Side-chain swaps in a nanobody against ribosomal protein uL24

The starting design was a 121-residue nanobody, modelled with its CDR3 running alongside a strand of the target, large ribosomal subunit protein uL24 from the PVC group of bacteria.

Target: MAQAIKRKQEVVVISGAHKGKRGKVLSVKKNERVLIEGVNLITKYERKTQENPEGGSVERESSIHYSNVMSAEKFDAKQKK

Starting nanobody: QVQLVESGGGLVQAGGSLRLSCTASGYTSGLFLMAWYRQAPGKERELVAAIFSDGDDDYADSVKGRFTISRDNTKNTVSLQMDSLKPEDTAVYYCNARFDDDDTDYSYLFWGQGTQVTVSS

Modelled complex:
Amino acid sequence: MAQAIKRKQEVVVISGAHKGKRGKVLSVKKNERVLIEGVNLITKYERKTQENPEGGSVERESSIHYSNVMSAEKFDAKQKK
Amino acid sequence: QVQLVESGGGLVQAGGSLRLSCTASGYTSGLFLMAWYRQAPGKERELVAAIFSDGDDDYADSVKGRFTISRDNTKNTVSLQMDSLKPEDTAVYYCNARFDDDDTDYSYLFWGQGTQVTVSS
């Protein structure tokens, strides 16, 4: 599958728990996933690790699979039909 | 653990300029983006400008042409030059850092304490 989603591109989430949200792509991750600014933000309690030796709450932004997003340009064009 | 320290906020007349600075200290492996957000009273926090580790940047439409984000790669310091300030730019400005881990589906986010910017008419 050719990559249709690029960093800084505005996208719309088209399925799943975040359906309808819009944002810019911050990162194209492995396994056909993208990080979208402000989408899928959660705070989790984490156990002590090397990256977080104090433990406690940490904010995360989870990626979304390509199949669940569409470019905002394409989405808006489809809405006109 | 990463700590973010902002500076440079204050009171300025409309049309004036301010320069914000943010330094990330501590463990910085995996840092891929530094950004400025702002939150005005009664509004949601919004992204203002971001700069990626490769130097690419992006801006909110409301600040394009007036704000410039820049980064010192050797110091993990990001600056936001704010020119032609308007009363609607009044907000608390937060520094944000995002860290990526190739083995996970997510990034970690860290926030500074915030610095107040007030633009009087």

With each chain numbered sequentially, the binder's Asp105, Ser107 and Leu109 made backbone hydrogen bonds to the target's Ser63, Glu61 and Glu59. CDR2 aspartates faced the target's Arg7, Lys8 and Lys24, while the binder's Phe32, Leu33, Phe52 and Arg98 gathered around the target's Leu26.

All structures and binding effects here were predicted by a model, and none is an experimental finding. Each trial altered the template, meaning the best design so far. Swapped residues are the binder's, and the partners they touched are the target's.

Trial 1. The swaps were D56E, R98N and Y106V. Asp56 had formed salt bridges with Arg7 and Lys8, Arg98 had paired with Glu61 and leaned on Leu26, and Tyr106 had lain against Arg60 and Ser62, hydrogen-bonding to the arginine. Predicted affinity fell sharply, and the model could not place the nanobody reliably. Losing an ion pair and an aromatic surface together may have been too costly.

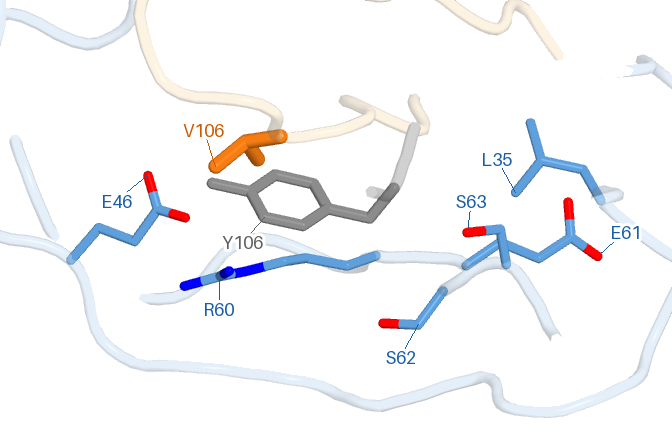
Y106V, laid onto the template's pose near target Arg60 and Ser62, with the old side chain gray, the new one orange and target residues blue. Each close-up shows one of several predicted models, with close polar atoms joined by dashes; the text follows the consensus of the predictions, so the two can differ.

Trial 2. L33F enlarged a residue touching Leu26, and S107Y replaced a serine that bonded to Glu61 through its backbone. The variant ranked lower. Phe33 still touched Leu26, while Tyr107 kept the backbone bond, hydrogen-bonded to Ser27 and met Lys29 and Leu35. However, the binder's Phe32 lost Leu26 and its Leu47 lost Glu37, suggesting that the added bulk displaced existing packing.

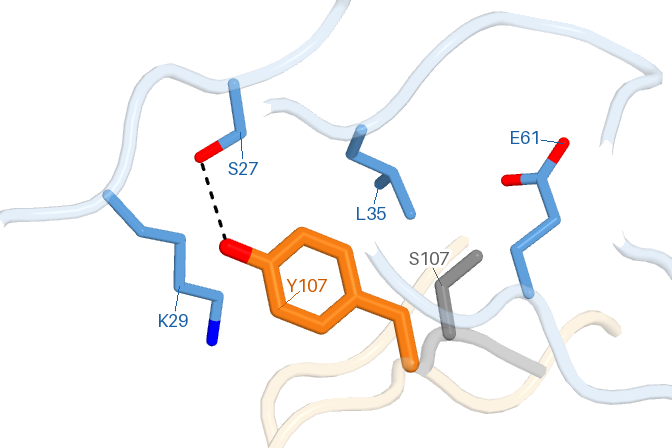
S107Y with target Ser27, Lys29, Leu35 and Glu61.

Trial 3. D56K reversed the charge facing Arg7 and Lys8, and T104V altered a residue whose backbone bonded to Lys29. By the model, this design was far less likely to bind, and it had no dependable pose. Repulsion between Lys56 and the basic patch is a plausible cause, though the valine may have contributed.

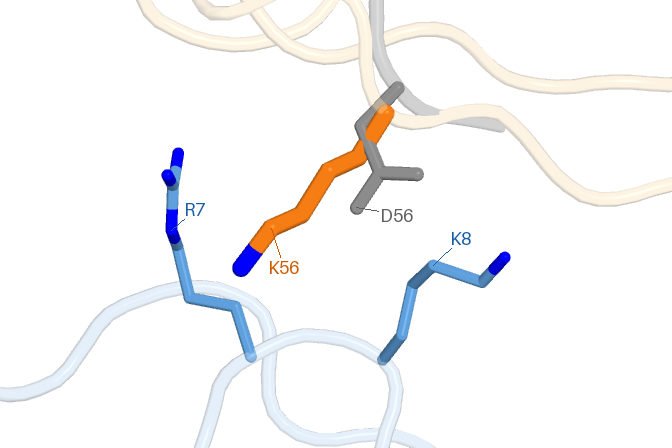
D56K beside target Arg7 and Lys8.

Trial 4. F52V, D56L and Y108D came together. Phe52 had covered Arg7, Lys8 and Leu26 next to the Asp56 salt bridges, and Tyr108 had rested on Val58 and Arg60. The set was predicted to be very harmful, leaving the pose uncertain. Removing rings and a matched charge probably stripped away both packing and attraction.

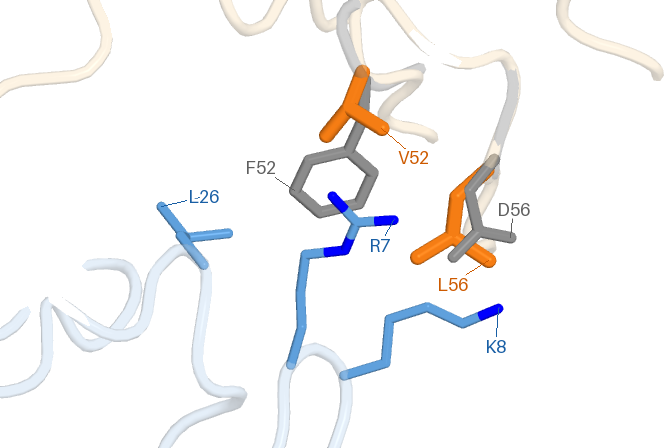
F52V and D56L, laid onto the template's pose, with target Arg7, Lys8 and Leu26.

Trial 5. D54W replaced a salt-bridge partner of Arg7, and Y106E replaced the ring on Arg60 and Ser62. The design ranked far worse, with no trustworthy placement. Glutamate might seem a natural partner for Arg60, but any attraction apparently failed to offset the lost ring, the lost aspartate or both.

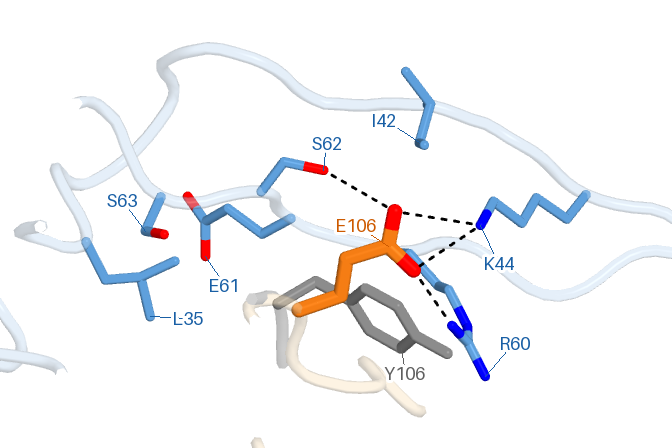
Y106E near target Arg60, Ser62 and Lys44.

Trial 6. D101K changed a residue that only grazed Lys29, and Y108R changed the tyrosine on Val58 and Arg60. Predicted affinity rose, and both swaps entered the template. Arg108 kept the Val58 contact and formed a salt bridge with Glu46, despite the like charge of nearby Arg60. Lys101 found no lasting partner, and the binder's Asp105 stopped packing against Arg33. The new ion pair is the likeliest explanation, although it was not tested alone.

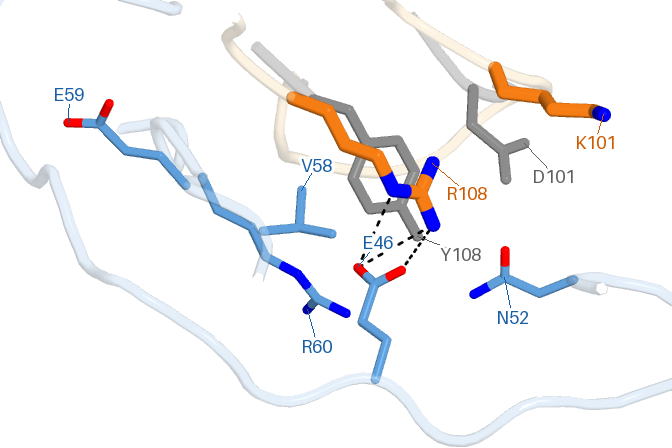
Y108R and D101K with target Glu46, Val58 and Arg60.

Trial 7. D57N altered a residue whose backbone bonded to Lys8, and R98Y replaced the arginine spanning Leu26 and Glu61. This pair ranked much lower and yielded no convincing complex. Asparagine can offer the same backbone bond, so suspicion falls more on tyrosine, which cannot balance the charge of Glu61.

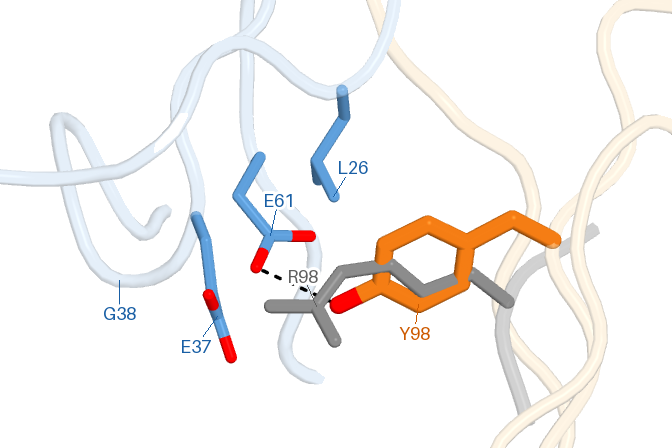
R98Y among target Leu26, Glu37 and Glu61.

Trial 8. F99Q changed a residue with no persistent target contact, and S107A trimmed the serine whose backbone paired with Glu61. The model judged this design more likely to bind, so it became the template. Gln99 stayed clear of the target, Ala107 kept the backbone bond, and the binder's Arg98 gained a salt bridge with Glu37. Alanine may suit the space near Leu35, but the contacts do not reveal which swap mattered.

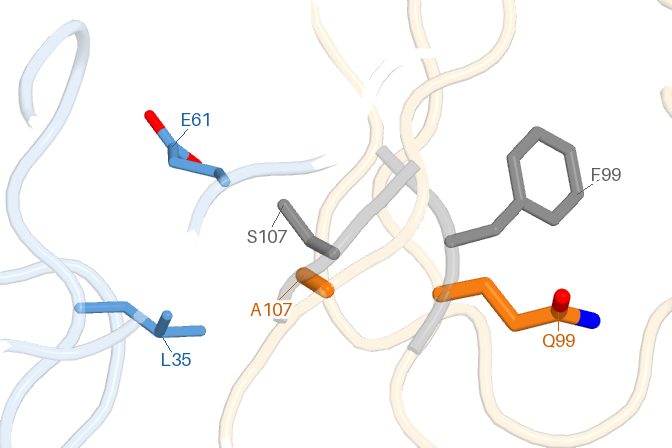
S107A and F99Q with target Leu35 and Glu61.

Trial 9. The swaps were F32L, D54Y and D103S. In this template Phe32 lay on Leu26, Ser27 and Leu35, Asp54 paired with Arg7, and Asp103 paired with Lys30. Predicted affinity fell. Leu32 merely brushed Leu26 and Ser27, Tyr54 packed against and hydrogen-bonded to Arg7, and Ser103 lost Lys30. New hydrogen bonds from the binder's residues 100 and 101 seemingly could not repay thinner packing and the missing salt bridges.

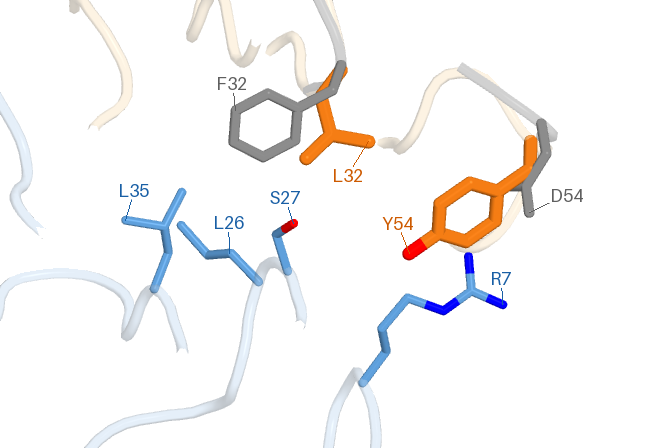
F32L and D54Y with target Arg7, Leu26, Ser27 and Leu35.

Trial 10. F32W enlarged the ring on Leu26, Ser27 and Leu35, while R98A cut back the arginine touching Leu26, Glu37 and Glu61. Together they were predicted to be severely harmful, and no reliable pose emerged. Alanine would leave those glutamates without their partner, and tryptophan may have added crowding.

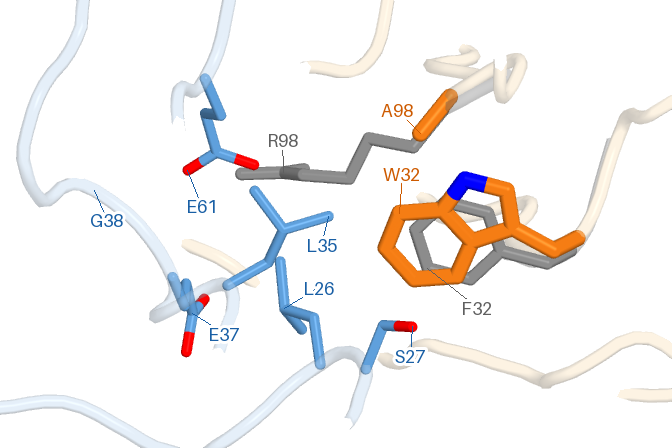
F32W and R98A near target Leu26, Leu35, Glu37 and Glu61.

Trial 11. F52Y added a hydroxyl to the ring over Arg7, Lys8 and Leu26. D58S replaced an aspartate that touched Lys8 and paired with Lys24. The ranking hardly moved, and the template stood. Tyr52 kept its packing and hydrogen-bonded to the Leu26 backbone, while Ser58 retained only Lys8. Either the Lys24 salt bridge mattered little, or gains such as the binder's Lys101 pairing with Glu51 offset its loss.

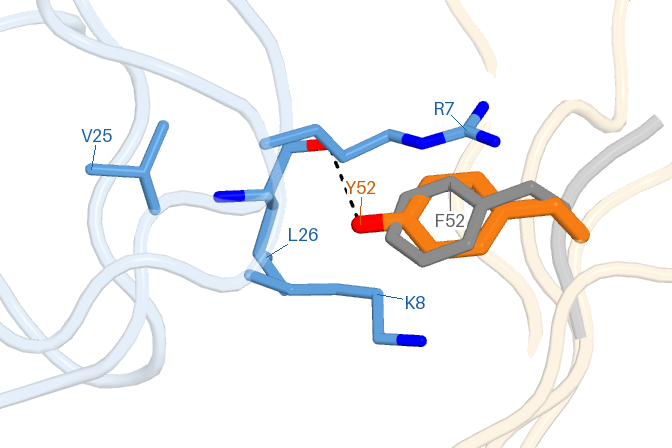
F52Y with target Arg7, Lys8 and Leu26.

Trial 12. D105Q, Y106D and L109K all lay along the paired strand. Asp105 had bonded to Ser63, Tyr106 had covered Arg60 and Ser62, and Leu109 had nestled against Leu41 and Glu59 through Glu61. The variant ranked far lower. Yet the backbone pairing survived, Gln105 reached Arg33, and Asp106 and Lys109 formed salt bridges with Arg60 and Glu59. Lys109 gave up Leu41, however, and the binder's Leu33, Leu47 and Arg98 lost contacts too. Exposed ion pairs, which compete with water, were probably a poor exchange for nonpolar packing.

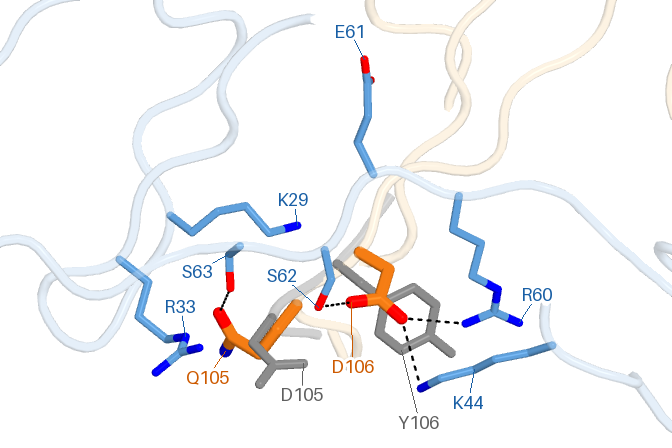
Y106D and D105Q with target Arg33, Arg60, Ser62 and Ser63.

Trial 13. D54E lengthened the acid paired with Arg7, and Y106F removed the hydroxyl from the ring on Arg60 and Ser62. The pair was predicted to be harmless but offered no clear gain, and was not kept. Glu54 preserved the salt bridge and Phe106 the packing, suggesting that charge at 54 and a ring at 106 were what counted.

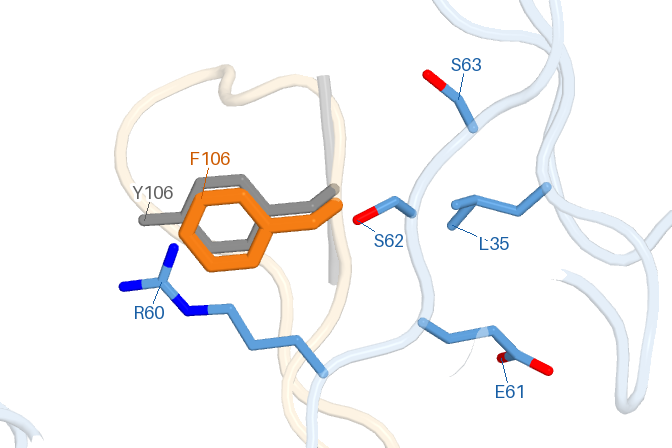
Y106F against target Arg60 and Ser62.

Trial 14. G55E, D58N and D100S changed a glycine with no regular target contact, the aspartate on Lys8 and Lys24, and the aspartate paired with Lys29. This design ranked higher and became the template. Glu55 found no steady partner, while Asn58 and Ser100 hydrogen-bonded to Lys24 and Lys29 in place of salt bridges. The binder's Gln1 and Tyr27 reached Glu51, and its Arg98 let go of Glu37. These lysines apparently accepted neutral partners, though the contacts do not fully explain the gain.

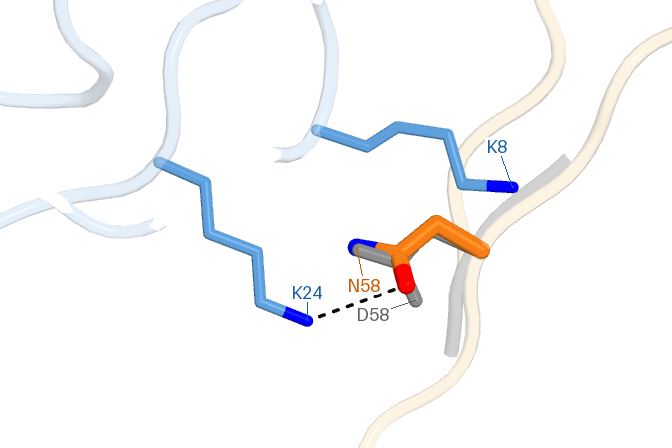
D58N beside target Lys8 and Lys24.

Trial 15. D56H, R98N and L109I replaced the acid on Arg7 and Lys8, the arginine on Leu26 and Glu61, and the leucine against Leu41 and the paired strand. Predicted affinity dropped steeply, and the model settled on no clear pose. The lost salt bridges seem the likelier cause, although isoleucine's different branching could also have mattered.

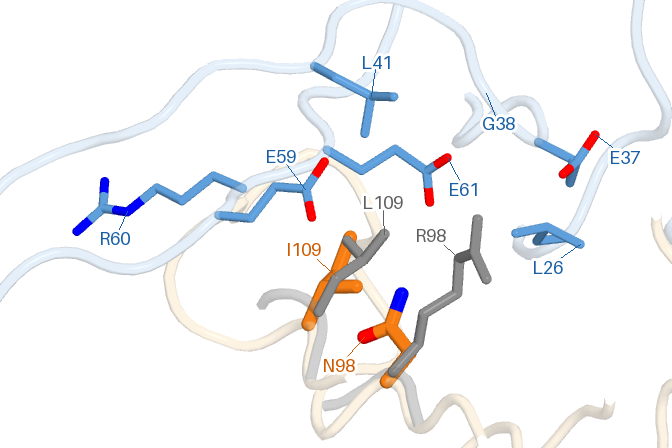
L109I and R98N, laid onto the template's pose, near target Leu26, Leu41 and Glu61.

Trial 16. D54G removed the side chain paired with Arg7, and A107E put an acid where the backbone bonded to Glu61. The result ranked much worse and could not be placed with confidence. Besides the missing salt bridge, Glu107 may have crowded Leu35 or repelled Glu61.

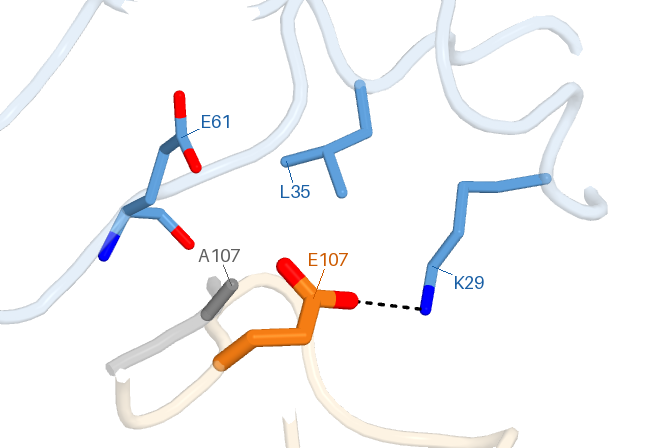
A107E near target Lys29, Leu35 and Glu61.

The best design came from trial 14 and carried G55E, D58N, F99Q, D100S, D101K, S107A and Y108R. It ranked far above the start, with a moderately confident predicted interface in which the binder's Lys101 and Arg108 both paired with the target's Glu51.

Final nanobody: QVQLVESGGGLVQAGGSLRLSCTASGYTSGLFLMAWYRQAPGKERELVAAIFSDEDDNYADSVKGRFTISRDNTKNTVSLQMDSLKPEDTAVYYCNARQSKDDTDYARLFWGQGTQVTVSS

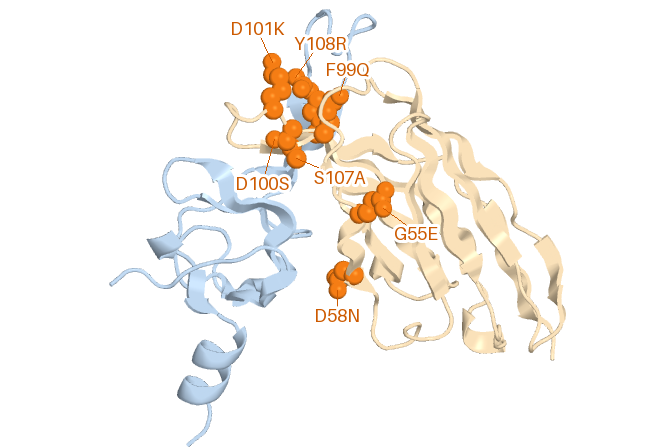
The final complex, with the target pale blue, the binder pale orange and side chains that differ from the start as orange spheres.

Since no swap was tested alone, the lessons are inferences. The predictions favored a CDR3 paired backbone to backbone with the target's Glu59, Glu61 and Ser63. Along it, they favored a ring at binder position 106, a small residue at 107, arginine at 108 toward the target's Glu46, and leucine at 109 against its Leu41.

Around the target's Leu26, they favored Phe32, Leu33, an aromatic residue at 52, and Arg98 reaching to the target's Glu61. The target's Arg7 and Lys8 were best met by an acid at 54 and aspartate at 56, whereas neutral polar residues at 58 and 100 sufficed for its Lys24 and Lys29.

Every variant that replaced the binder's Asp56 or Arg98 ranked far worse, even one that kept an acid at 56. The predictions also argued against bulk or charge at 107, and against trading nonpolar packing for surface salt bridges.